Reshaping a minibinder for a Variovorax NTF2 family protein

The target, a nuclear transport factor 2 family protein from Variovorax: MEQQTSDMACSRDAYEGVFALVDVYFQSIYTGNAEALRSTFDPKCRLFADVDGSRYEKSVDEYVQGVANRKSPRGLGEPFRMQAIGVEVLGAIALVRTRQLMLGFDYRDYLTLVRRDGQWLIASKTFVNVASAESSASPAR

The starting binder, 64 residues long: EEYIYFIFITKYNVYILFEDGDVVFIMKEDLTEEFQEYLKDLAINKIYNVPKEKILKLIKEHLK

The site on the target has a helical side, including R12, Y15, E16, F19, A20, D23 and Q27, and a loop and strand running from F80 to V87. The binder faces it with three strands and nearby loops. All structures and binding changes here are computed, and none has been checked by experiment. Each candidate adds mutations to the best design so far, called the reference. Mutations always name binder residues.

Q: Binder F25, on the third strand, lies along target A84 to V87, and D30, in a loop, forms a salt bridge with target R81. Does F25→H + D30→L weaken predicted binding?

A: Yes, it does. The binder shifts, and H25 touches target F26 and hydrogen-bonds to the backbone of M82 and A84. L30 finds no steady partner. Losing both a hydrophobic ring and a charge pair may outweigh the new bonds.

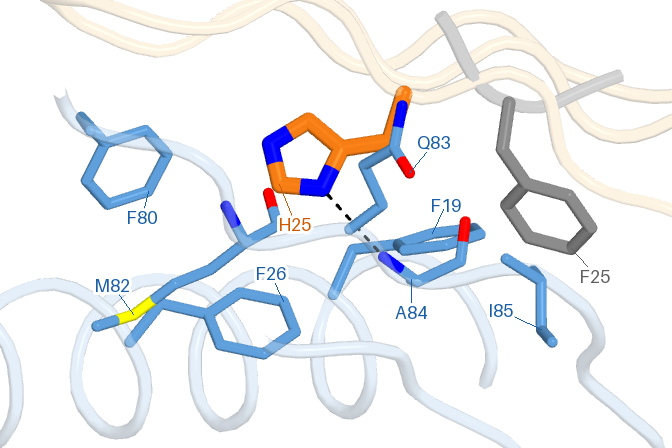
F25→H near target F26, M82, Q83 and A84, with the old side chain in gray, the new one in orange and target residues in blue. Dashes in these pictures mark polar contacts in a single prediction; some don't hold up in repeat predictions, and the text doesn't count them.

Q: Binder F8, on the first strand, rests against target E16, F19 and A20. Is predicted binding preserved, improved or reduced following F8→R?

A: Greatly reduced. R8 still touches F19 and A20 and forms a salt bridge with target D23, but binder T10 loses its hydrogen bond to that aspartate. In these surroundings, the charge pair apparently cannot repay the loss of the ring and that bond.

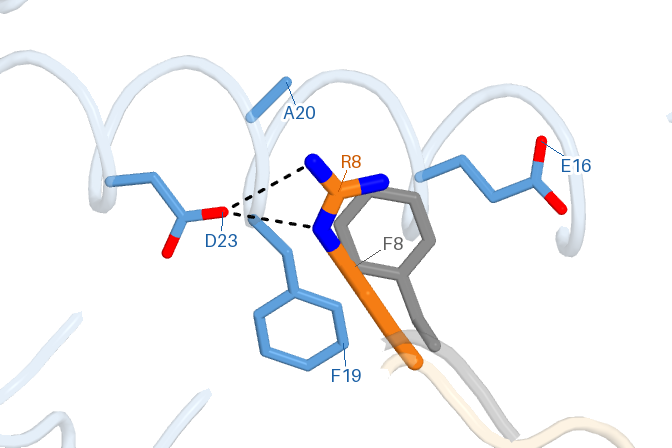
F8→R beside target E16, F19, A20 and D23.

Q: Binder Y5, on the first strand, touches target M8 and R12 and hydrogen-bonds to the backbone of M8 and A9. Is Y5→L + D30→Y, which also replaces the partner of target R81, a predicted upgrade over the reference?

A: No, it is a large downgrade, and the binder has no reliable placement. Both mutations remove polar links at the edges of the site, which may matter, but their effects cannot be separated.

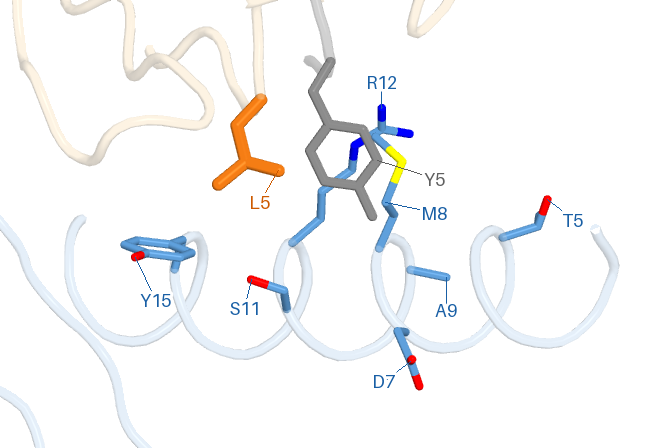
Y5→L near target M8, A9 and R12.

Q: Binder F6, on the first strand, sits among target R12, Y15, E16 and F19, while the binder's own Y15, on the second strand, also touches F19. Can you tell me whether F6→D + Y15→Q improves or worsens modelled binding?

A: It worsens it sharply, leaving the complex uncertain. Replacing both rings with polar groups probably strips the cover from target F19, and D6 would bring a negative charge near target E16.

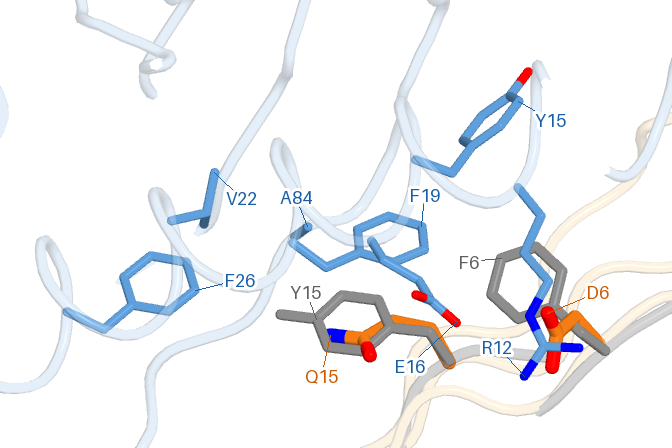
F6→D + Y15→Q laid onto the earlier design's pose, near target R12, Y15, E16 and F19.

Q: Binder M27, on the third strand, leans on target R81 and Q83. Does M27→I weaken predicted binding?

A: No, it strengthens it, and this candidate becomes the reference. I27 touches the same residues, binder Y12 gains contact with target Y30, and binder E29 loses its salt bridge to R81. Those changes do not clearly explain the gain. Isoleucine's branched side chain favors strands, so it may steady this one.

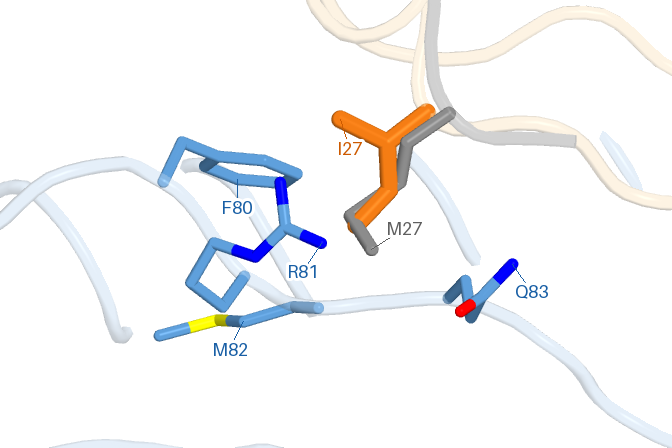
M27→I beside target R81 and Q83.

Q: Binder Y5 bonds to the target backbone at M8 and A9, and F6 nestles among target R12, Y15, E16 and F19. Is computed binding preserved, improved or reduced following Y5→F + F6→P?

A: Reduced, by a lot. F5 still touches M8 and R12 but loses the hydrogen bonds, and P6 reaches only R12. Proline offers little surface and lacks the backbone NH used in strand pairing, so it may disturb the sheet as well.

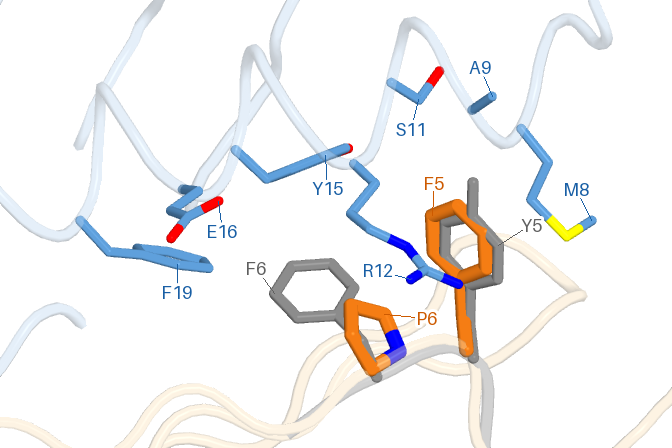
Y5→F + F6→P near target M8, A9, R12, Y15, E16 and F19.

Q: Binder Y5 contacts target M8, A9 and R12, and T10, in a loop, hydrogen-bonds to target D23. Is Y5→D + T10→S expected to be an upgrade for binding?

A: Yes, it is an upgrade, and both mutations join I27 in the reference. D5 trades the backbone bonds for a salt bridge with R12, while S10 keeps the bond to D23. Binder V23 swaps contact with target V87 for F19. The new charge pair is a plausible contributor, though serine may share the credit.

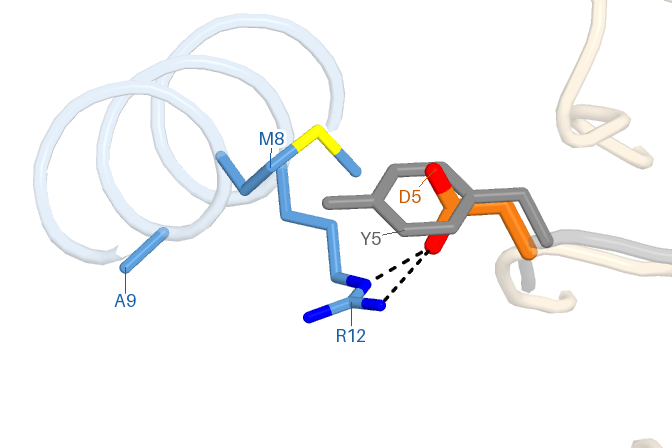
Y5→D near target M8, A9 and R12.

Q: Binder D5 now pairs with target R12, and I27 rests on target R81 and Q83. Does D5→Y + I27→M, restoring both starting residues, improve or worsen predicted binding?

A: It worsens it. Y5 touches R12 without a salt bridge, and binder Y15 loses a hydrogen bond to target D23. M27 keeps the same neighbors, and binder E29 pairs with R81 again. This suggests that D5, I27 or both add something beyond S10.

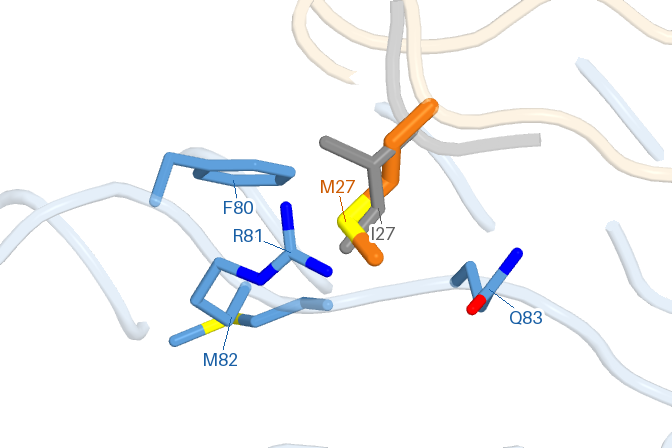
I27→M beside target R81 and Q83.

Q: Binder S10 hydrogen-bonds to target D23, and D30 pairs with target R81. Does S10→K + D30→Y weaken modelled binding?

A: Yes, it does. K10 lies across target F19, A20 and D23 without bonding to the aspartate, and Y30 merely rests against R81. Binder F6 also loses contact with target Y15, E16 and F19, so the long lysine may be crowding the first strand away from the helix.

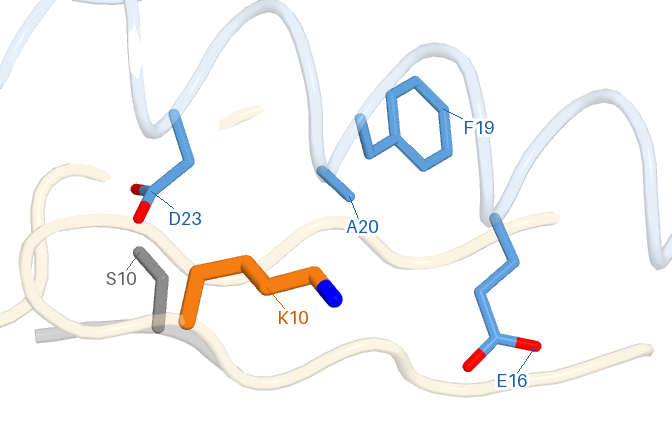
S10→K near target F19, A20 and D23.

Q: Binder V24, on the third strand, has no lasting contact with the target, while D30 holds its salt bridge to target R81. Is predicted binding preserved, improved or reduced following V24→A + D30→S?

A: Reduced. Neither new residue engages the target steadily. The missing salt bridge is the visible loss, although alanine could also make the strand less stable.

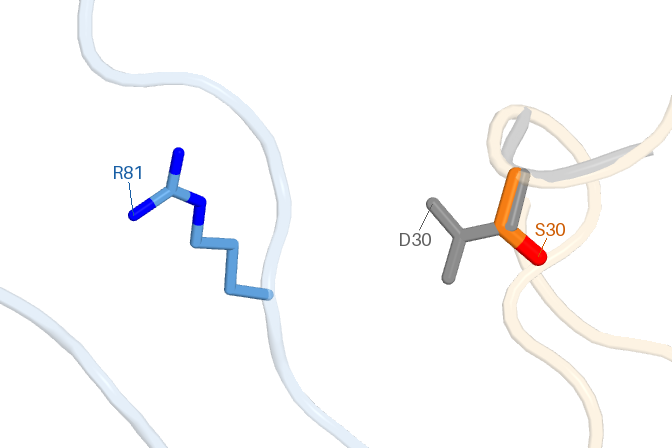
D30→S near target R81.

Q: Binder F8 touches target E16, F19 and A20, and binder Y15 touches F19 and hydrogen-bonds to target D23. Is F8→R + Y15→W a predicted upgrade over the reference?

A: Yes, it is an upgrade, and both mutations are carried forward. W15 spreads across target F19, V22, A84 and V87 and still bonds to D23. R8 forms a salt bridge with D23, binder N13 switches from the target's M82 backbone to D23, and binder S10 gains a bond to target Q27.

F8→R alone did badly in the starting design. Tryptophan may supply the hydrophobic cover that arginine gives up, but positions 5, 10 and 27 have changed since then too, and W15 is never tried alone.

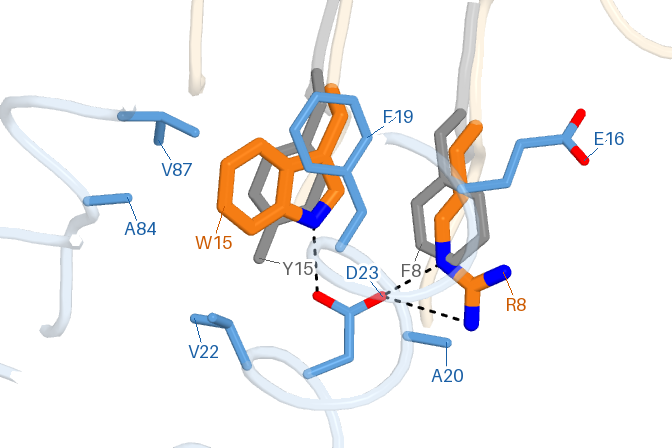
Y15→W + F8→R among target F19, A20, V22, D23, A84 and V87.

Q: Binder G21, on the third strand, only grazes target Y15. Can you tell me whether G21→E improves or worsens predicted binding?

A: Neither. It looks neutral, and the reference keeps glycine. E21 touches and hydrogen-bonds to target Y15, but a bond at the rim may gain little over the bonds both groups could make with water.

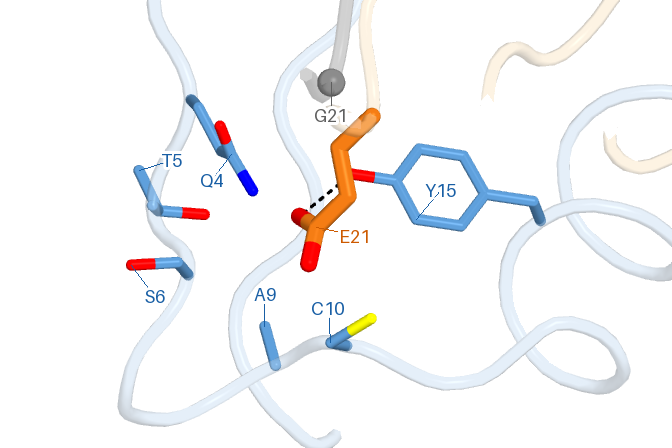
G21→E near target Y15.

Q: Binder F6 lies against target R12, Y15, E16 and F19, and I27 against target F80, R81 and Q83. Does F6→H + I27→P weaken computed binding?

A: Yes, severely, and no dependable binding arrangement emerges. Histidine is smaller and more polar than phenylalanine, and proline could break the third strand. Either might be responsible.

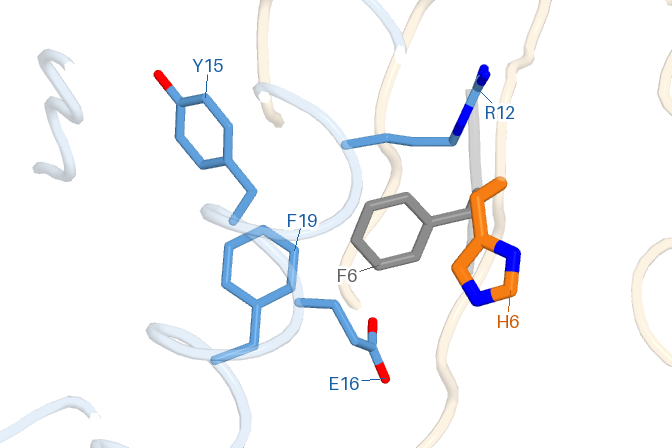
F6→H near target R12, Y15, E16 and F19.

Q: Binder N13, on the second strand, hydrogen-bonds to target D23. Is predicted binding preserved, improved or reduced following N13→D?

A: Greatly reduced, with the binder's position left in doubt. Aspartate is nearly the same shape as asparagine, but it replaces a hydrogen-bond donor with a negative charge. Repulsion from D23 is the likely problem.

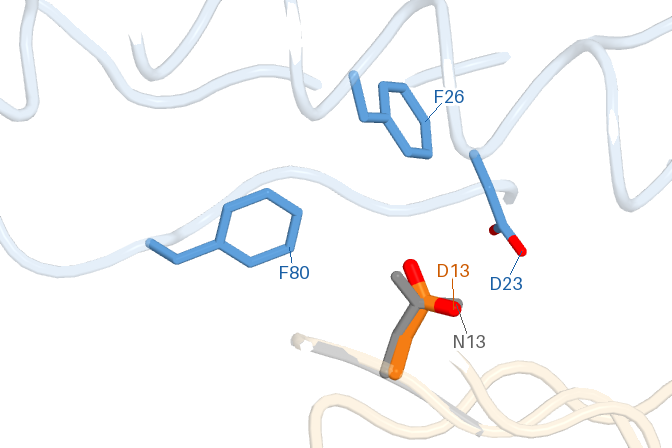
N13→D laid onto the earlier design's pose, near target D23, F26 and F80.

Q: Binder W15 spans target F19, V22, D23, A84 and V87, and F25 now sits against target F26, M82, Q83 and A84. Is W15→Y + F25→K expected to be an upgrade for binding?

A: No, it is a steep downgrade, and the modelled complex is unreliable. Tyrosine covers less than tryptophan, and lysine would put a charge on a largely nonpolar patch. Earlier references accommodated Y15, which casts suspicion on K25, though they lacked R8.

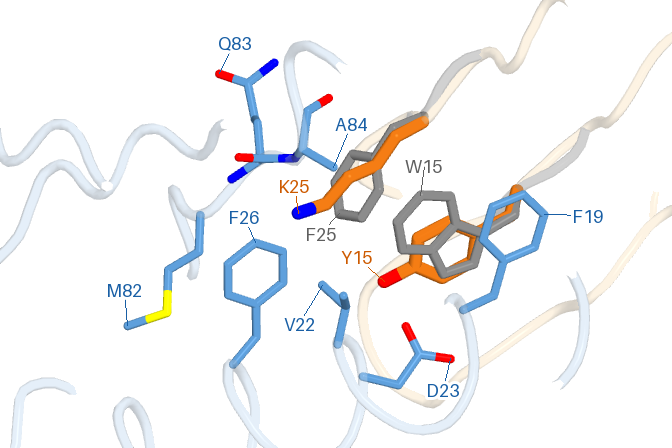
W15→Y + F25→K laid onto the earlier design's pose, near target F19, V22, D23, F26, M82 and A84.

Q: On the binder's third strand, V23 touches target Y15, F19 and V87, and F25 covers target F26 and M82 to A84. Does V23→R + F25→N improve or worsen predicted binding?

A: It worsens it greatly. R23 hydrogen-bonds to target Y15 and the V87 backbone, and N25 bonds to Q83 and A84. However, position 25 no longer reaches F26 or M82, and binder S10 and N13 lose their bonds to target Q27 and D23, respectively. The added polar bonds seem a poor substitute for hydrophobic packing.

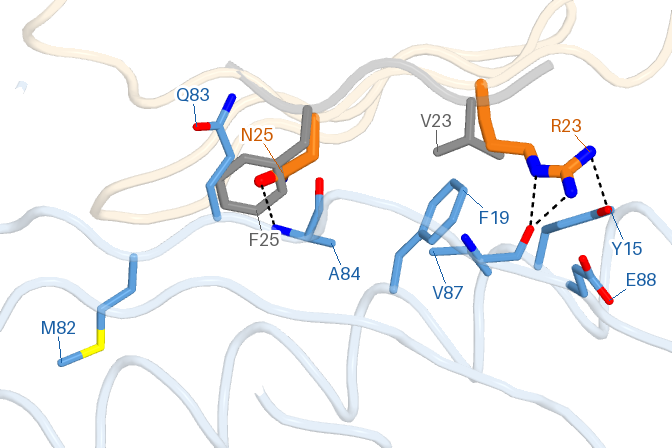
F25→N + V23→R near target Y15, F19, Q83, A84 and V87.

Q: Binder F6 contacts target R12, Y15, E16 and F19, while R8 touches F19 and A20 and pairs with target D23. Does F6→K + R8→Y weaken modelled binding?

A: Yes, it does. K6 only brushes E16, and Y8 touches E16 and F19 with no salt bridge. Binder N13 and W15 also lose their bonds to D23. A ring at position 8 apparently cannot make up for these losses.

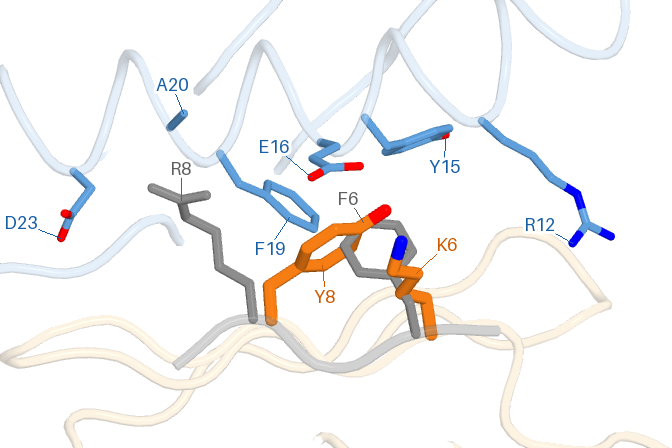
R8→Y + F6→K near target R12, Y15, E16, F19, A20 and D23.

The best design overall carries Y5→D + F8→R + T10→S + Y15→W + M27→I. It is predicted to bind far better than the start, with a confidently modelled interface.

Its sequence: EEYIDFIRISKYNVWILFEDGDVVFIIKEDLTEEFQEYLKDLAINKIYNVPKEKILKLIKEHLK

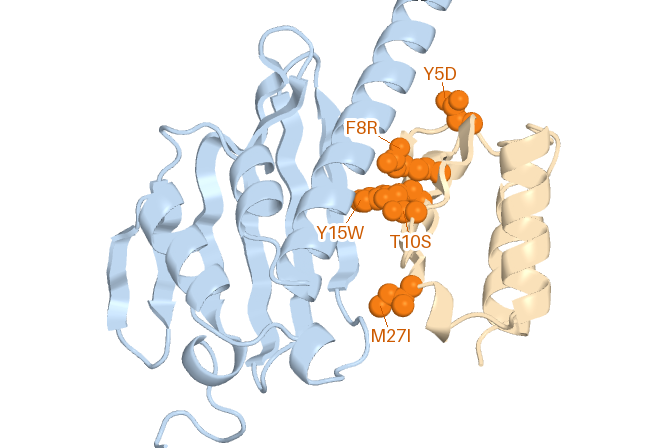
The whole final complex, with the target in pale blue, the binder in pale orange and side chains that differ from the start as orange spheres.

The predictions favor a hydrophobic center over target F19 and the neighboring strand: phenylalanine at binder positions 6 and 25, tryptophan at 15, valine at 23 and isoleucine at 27. Every candidate replacing F6 or F25 fares worse, though each carries a second mutation.

Around that center, they favor partners for the target's charges. D23 is met by binder R8, a small hydroxyl side chain at 10, N13 and W15, with arginine succeeding only in the later design that also has tryptophan. Aspartates at binder positions 5 and 30 pair with target R12 and R81.

They argue against a negative charge at binder position 13 and, less directly, against proline in the contact strands, lysine at 10, dropping D30, or exchanging central hydrophobic residues for polar ones, even when new hydrogen bonds appear.